# Side-chain swaps in a minibinder for a Piroplasmida cold shock protein

The starting design is a helical minibinder of 92 residues that lies against the strands and loops of a putative cold shock protein from Piroplasmida, shown here as what may be a single domain. All structures and binding effects described here are computed, not measured.

Target: MTRLNGVCKWFNNKKGYGFITLENGEDVFVHQSEIYADGFRSLHENEKVELEVIMDNNRKKAIHVTGPNGTHVTGTNSHYGRNDNDKFNDGYNRY

Starting design: MSIEEKIFKVREKFLKASEGELKDVINEYMDVLDEAIEKRDDYLLKLQIDVGFELADNELLDAIFYQLENSPKVSEEVKEYFRKKGYEYINQ

This is the structural model for those sequences.
Amino acid sequence: MTRLNGVCKWFNNKKGYGFITLENGEDVFVHQSEIYADGFRSLHENEKVELEVIMDNNRKKAIHVTGPNGTHVTGTNSHYGRNDNDKFNDGYNRY
Amino acid sequence: MSIEEKIFKVREKFLKASEGELKDVINEYMDVLDEAIEKRDDYLLKLQIDVGFELADNELLDAIFYQLENSPKVSEEVKEYFRKKGYEYINQ
């Protein structure tokens, strides 16, 4: 499968989906289930990602969405992979 | 306000939206779709599909498609309604 580069156009955390703009300018649908994240599966606006695209009923969707070089995405959780916030709980900031 | 009234209200917002506003209007459109899904109201879902194809925005149509396909409360009849209109739209 061909890995593509893209940038998150927008992502709705409550609904669990959004769109990624590919290098060719096309926007492709992404569902949270396809996001490789450490914790809450989300993307933040303008986040750089790598992905693959498949077709379903003539509509594109993103699969296997990662950060650059196959890393976890950054997302909208301010505690990506760590509890370095204030006080005692601060590794886990969820919507 | 009824779901039908909300459908037409968000349609009007979409027609008047600037490019920078489309994300928020799409999300509002999808909130209304989620209400119709919760009601399991095939008539309202088909109405909202018709309005979606009238608006003809690719991001909106993709959002509608995948939400319908992934929702267990949505009948196969409604899913096929979207698929058929989508095929006709692309080939017309």
């Amino acid at each position: 499968m061909t890995r593509l580069n893209g940038v998150c156009k927008w992502f709705n955390n409550k609904k669990g989906y959004g769109f990624i703009t590919l290098e060719n300018g096309e926007d492709v649908f992404v569902h949270q289930s396809e996001i490789y994240a450490d914790g809450f599966r989300s993307l933040h606006e303008n986040e750089k990602v790598e992905l693959e695209v498949i077709m379903d009923n003539n509509r594109k969707k993103a699969i296997h969405v990662t950060g650059p070089n196959g890393t976890h995405v950054t997302g909208t959780n301010s505690h990506y992979g760590r509890n370095d916030n204030d006080k005692f709980n601060d590794g886990y900031n969820r919507y | 306000m009824s779901i039908e009234e909300k459908i037409f209200k968000v349609r009007e917002k979409f027609l008047k939206a600037s490019e920078g506003e489309l994300k928020d209007v799409i999300n509002e459109y999808m909130d209304v779709l989620d209400e119709a899904i919760e009601k399991r109201d095939d008539y309202l879902l088909k109405l909202q599909i018709d309005v979606g194809f009238e608006l003809a925005d690719n991001e909106l149509l993709d959002a509608i498609f995948y939400q319908l396909e992934n929702s267990p409360k949505v009948s196969e009849e409604v899913k096929e309604y979207f698929r058929k209109k989508g095929y006709e739209y692309i080939n017309q």

Binder helix 2 runs past target W10, N12, K15 and Y17. Helix 4 covers target F19 and F29 and joins helix 5 against the target's D56–K61 stretch. Swaps always name binder residues, and each variant is built on and compared with the running best.

## K23R

K23R, in helix 2, is predicted to bind more weakly. The lysine rests on target W10 and forms a salt bridge with target E45. Arginine keeps the charge, but the variant cannot be placed reliably, so the cause is unclear.

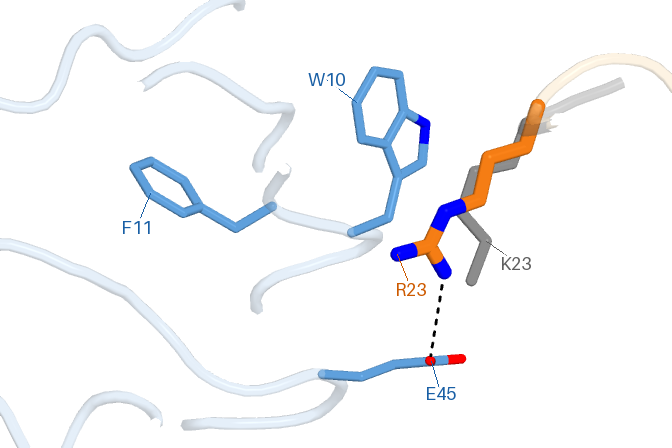
K23R beside target W10, F11 and E45, with the old side chain gray, the new one orange and target residues blue. In every panel, a dashed line is a polar contact in that particular model; the description keeps to bonds found in a majority of the models.

## R83F

In helix 5, R83F is predicted to destabilize the complex greatly. The arginine lies against target N57, and the variant's position is uncertain. A rigid, nonpolar ring may suit this polar loop poorly.

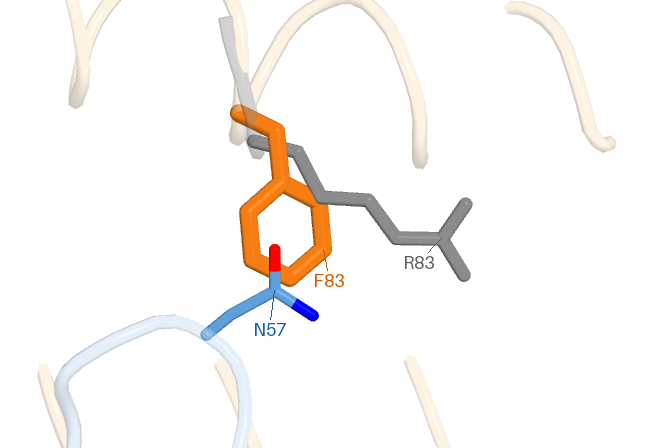
R83F near target N57, overlaid on the earlier design's pose.

## A63Q + R83Y

A63Q + R83Y is predicted to be very harmful. A63, in helix 4, touches target Y17, and the variant has no dependable placement. Glutamine might crowd that ring, or an aromatic at binder position 83 might again be the problem.

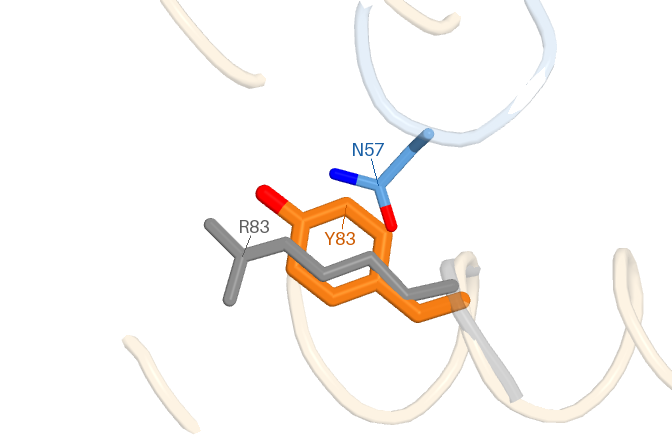
R83Y near target N57, overlaid on the earlier design's pose.

## E59Q

With E59Q, in helix 4, the design is predicted to bind far more tightly. The glutamate forms a salt bridge with target K9 but sits close to the like charge of target D27. Glutamine hydrogen-bonds to that aspartate while keeping the hydrogen bond to target W10 and the packing on target F19. Binder E19 takes over the bridge to target K9.

The gain probably comes from turning repulsion into a hydrogen bond with a side chain of similar size. This variant becomes the running best.

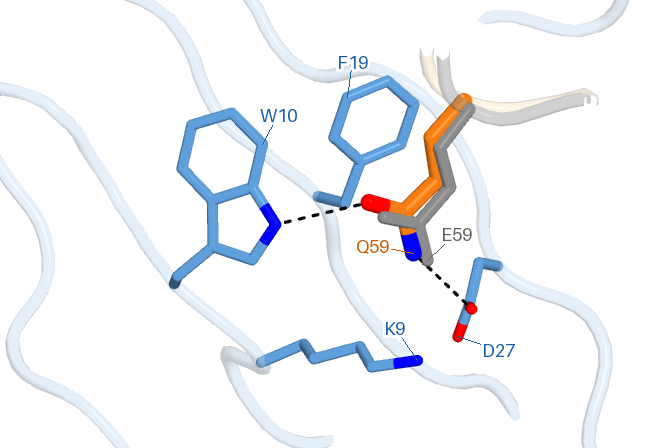
E59Q among target K9, W10, F19 and D27.

## D34K + I90M

A large loss of stability is predicted for D34K + I90M. D34, in helix 2, pairs with target K15, and I90, in helix 5, leans on target N58. Charge reversal beside a lysine could be costly, but the variant's placement is unreliable and neither swap is isolated.

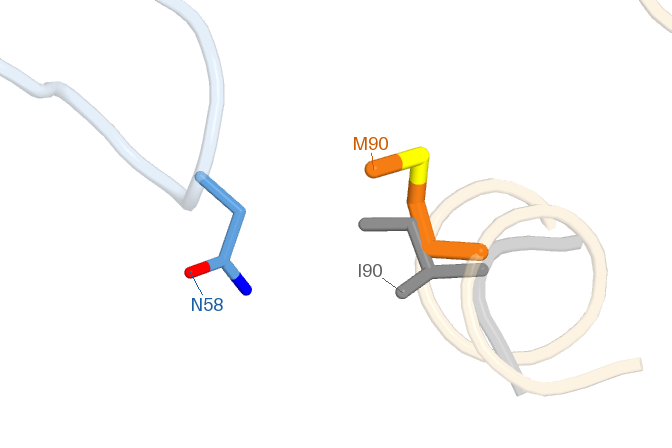
I90M near target N58, overlaid on the earlier design's pose.

## D62N

D62N, in helix 4, is predicted to bind much more weakly. The aspartate sits on target F19 and forms a salt bridge with target R59. Asparagine has nearly the same shape, so the missing charge is the likely cause, although the model offers no trustworthy arrangement to inspect.

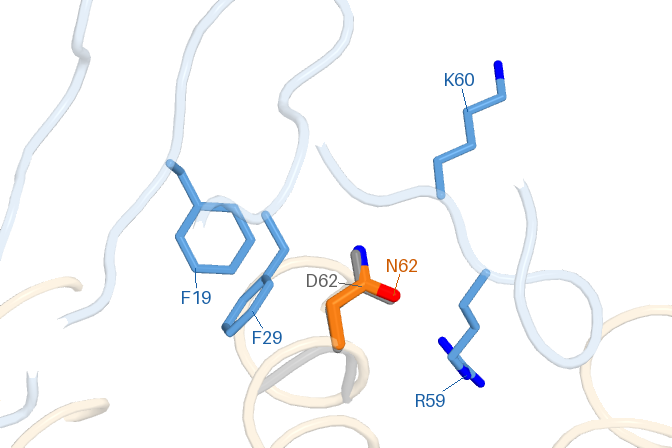
D62N with target F19, F29, R59 and K60, overlaid on the earlier design's pose.

## F82W

F82W, in helix 5, is predicted to be harmless but no improvement, and is not kept. Phenylalanine packs against target R59, whereas tryptophan only grazes it. Binder Y66 trades contacts with target R59 and K61 for packing and a hydrogen bond with target H31, which may offset the loss.

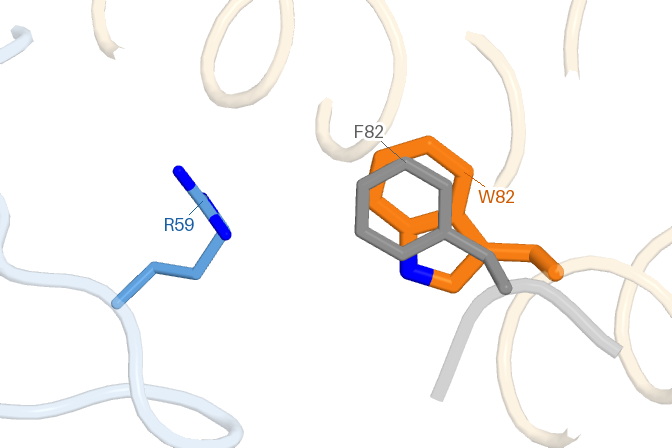
F82W beside target R59.

## D31Y + Y66N

D31Y + Y66N is predicted to destabilize the complex severely, leaving its geometry uncertain. In helix 2, tyrosine cannot keep the salt bridge from D31 to target K15. In helix 4, asparagine replaces a tyrosine that packs against target F29 and K61 and hydrogen-bonds to the backbone of target R59 and K60. Either change could matter.

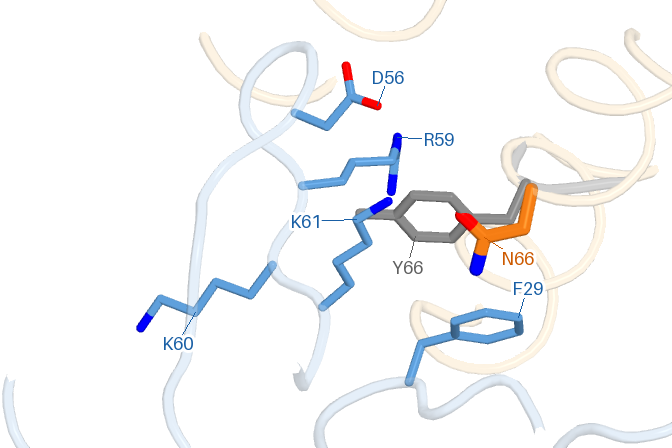
Y66N with target F29, D56, R59, K60 and K61, overlaid on the earlier design's pose.

## Y66N

Y66N alone is predicted to be very harmful, again without a settled placement. Asparagine presumably lacks both the ring to cover target F29 and the reach to bond across the interface. This swap could account for the previous result, leaving the effect of D31Y unknown.

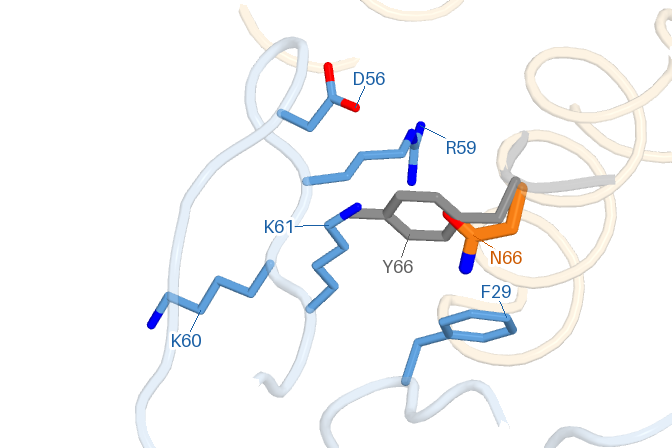
The single swap Y66N with target F29, D56, R59, K60 and K61, overlaid on the earlier design's pose.

## D34F + Q59E

D34F + Q59E is predicted to bind far more weakly. F34 gives up the salt bridge to target K15 and instead packs on target K15 and Y95. E59 regains its bridge to target K9, while binder E19 loses its own, and again faces target D27. That repulsion is a plausible cause, though the swaps are not separated.

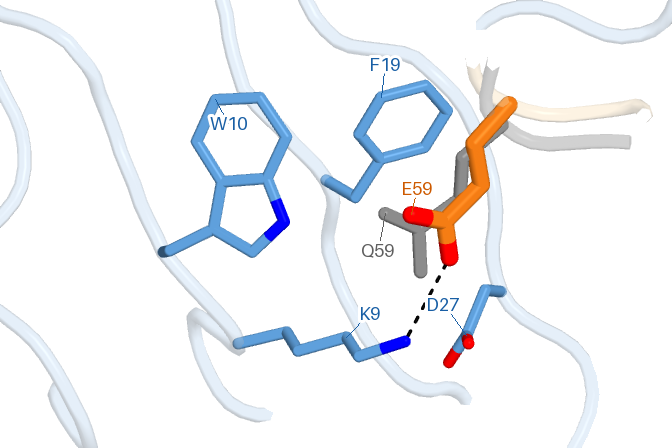
Q59E among target K9, W10, F19 and D27.

## F65A

For F65A, in helix 4, predicted binding is about unchanged, and the running best stays. Phenylalanine spans target D56, N57 and R59, while alanine just brushes the arginine. Binder Y66 again shifts toward target H31. Despite its broad contact, the ring at binder position 65 seems dispensable.

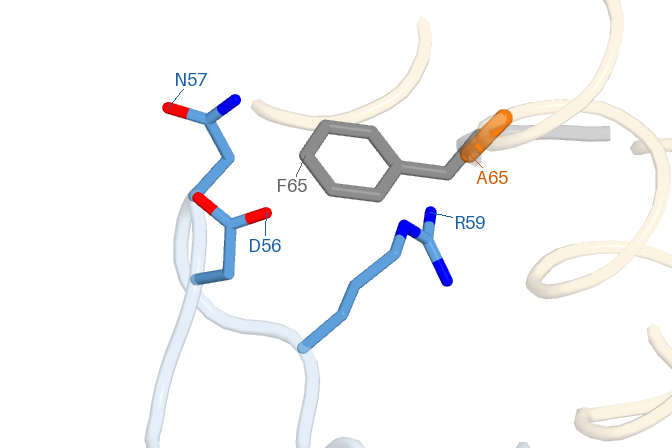
F65A beside target D56, N57 and R59.

## E12D + Q59E

E12D + Q59E is predicted to be strongly destabilizing. Binder position 12, in helix 1, has no lasting target contact with either side chain. E59 returns a negative charge beside target D27, and the bridge from binder E19 to target K9 disappears. Reversing the earlier gain is the likeliest explanation.

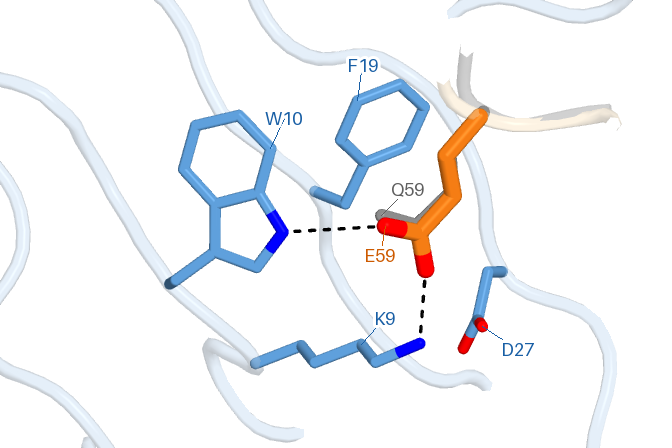
Q59E, from the variant with E12D, among target K9, W10, F19 and D27.

## K23R + L61E

Weaker binding is predicted for K23R + L61E. R23 stays on target W10 and adds a salt bridge to target E45. In helix 4, E61 pairs with target R59, which leucine scarcely reaches. However, binder E19 loses its bridge to target K9, and binder N27 comes off target W10. New salt bridges evidently need not improve the predicted complex.

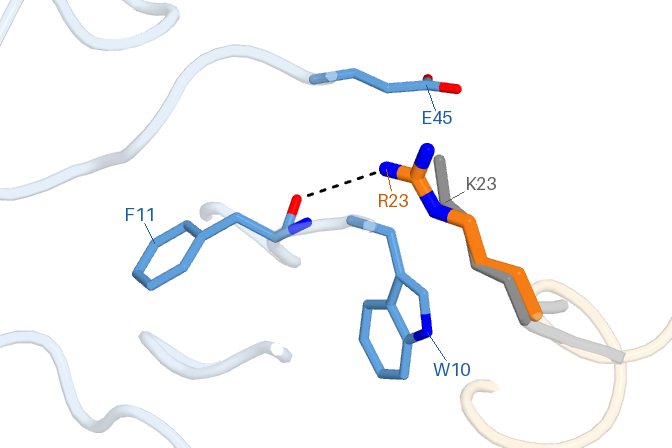
K23R beside target W10, F11 and E45.

## M30D + G86W

M30D + G86W is predicted to be highly harmful. In helix 2, D30 keeps the methionine's contact with target K15 and adds packing and a hydrogen bond with target Y17. In helix 5, W86 lies on target R59, which glycine hardly touches, and bonds to the backbone of target N58. Several other contacts are lost, including binder N27 on target W10. The cost may come from burying a charge or accommodating a bulky ring.

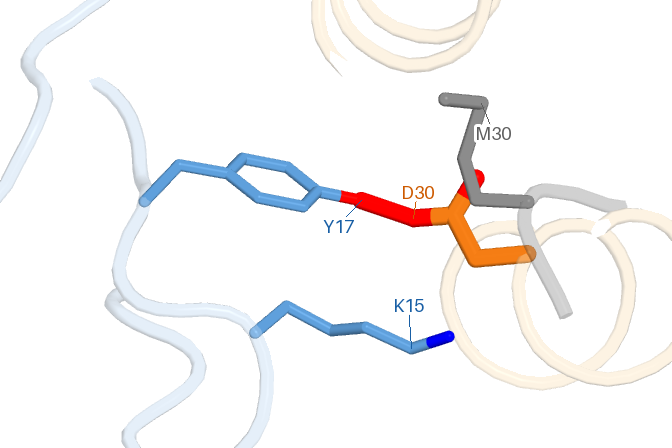
M30D beside target K15 and Y17.

## D34F + G86N

D34F + G86N is predicted to stabilize the complex. F34 trades the salt bridge with target K15 for packing on target Y95. N86 packs against target R59 and hydrogen-bonds to it and to the backbone of target N57. Binder N58 and L61 also engage target R59, and binder N27 bonds to target Y17.

A compact amide seems well suited to this polar loop, though neither swap can be credited alone. Both are carried into the new running best.

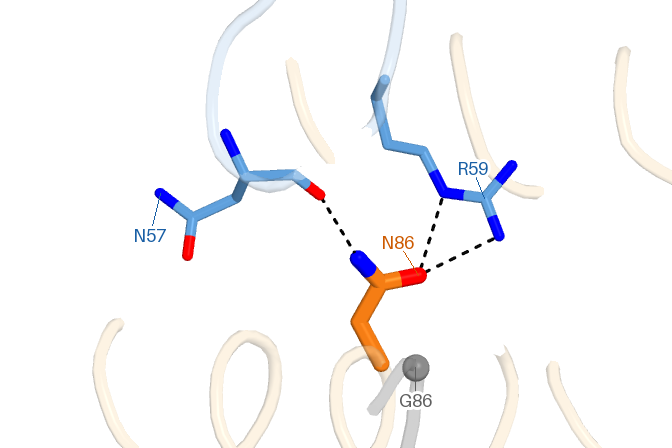
G86N beside target N57 and R59.

## E38D + I90V

E38D + I90V is predicted to make no real difference and is not kept. Binder position 38, in helix 2, makes no persistent target contact before or after. Valine touches target N58 as isoleucine does, suggesting that the extra carbon matters little.

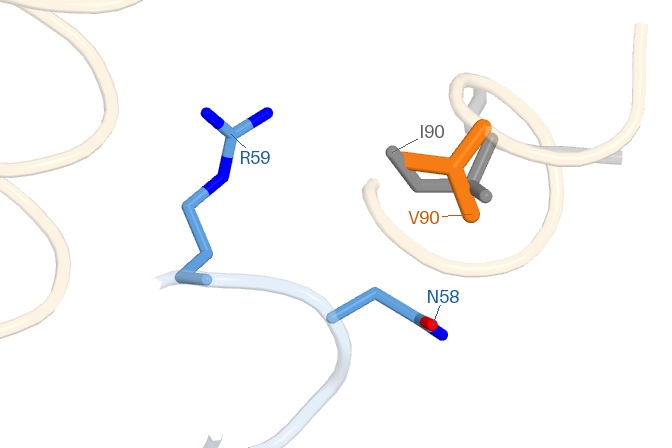
I90V beside target N58 and R59.

## The resulting design

The best design carries D34F + E59Q + G86N. It is predicted to bind far more tightly than the start, with a confidently modelled interface.

Final design: MSIEEKIFKVREKFLKASEGELKDVINEYMDVLFEAIEKRDDYLLKLQIDVGFELADNQLLDAIFYQLENSPKVSEEVKEYFRKKNYEYINQ

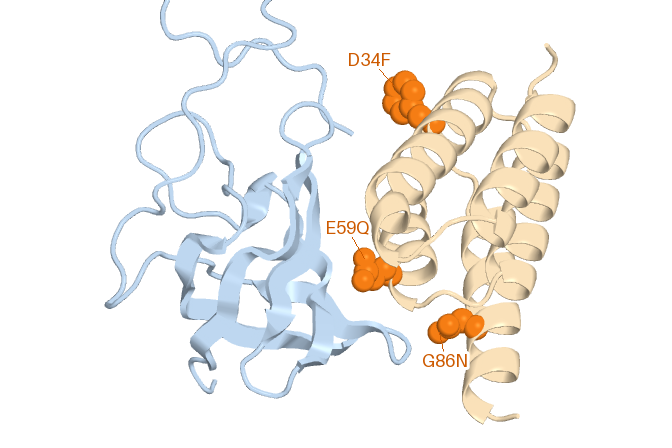
The whole final complex, with the target pale blue, the binder pale orange and the changed side chains as orange spheres.

## What this target wants

The predictions most clearly favor three side chains in binder helix 4: a neutral amide at 59 facing target D27, an aspartate at 62 paired with target R59, and a tyrosine at 66 over target F29. They also favor keeping binder K23 on target W10 and binder R83 on target N57. Asparagine at binder 86, bonding to target N57 and R59, is favored together with phenylalanine at binder 34 on target Y95. Binder positions 65 and 82, and 38 and 90 as a pair, tolerate the swaps tried.

The predictions argue against a negative charge at binder 59, losing the charge at 62 or the ring at 66, arginine at 23 and aromatics at 83. Extra contacts alone are a poor guide to predicted binding, particularly when existing ones are lost along the way.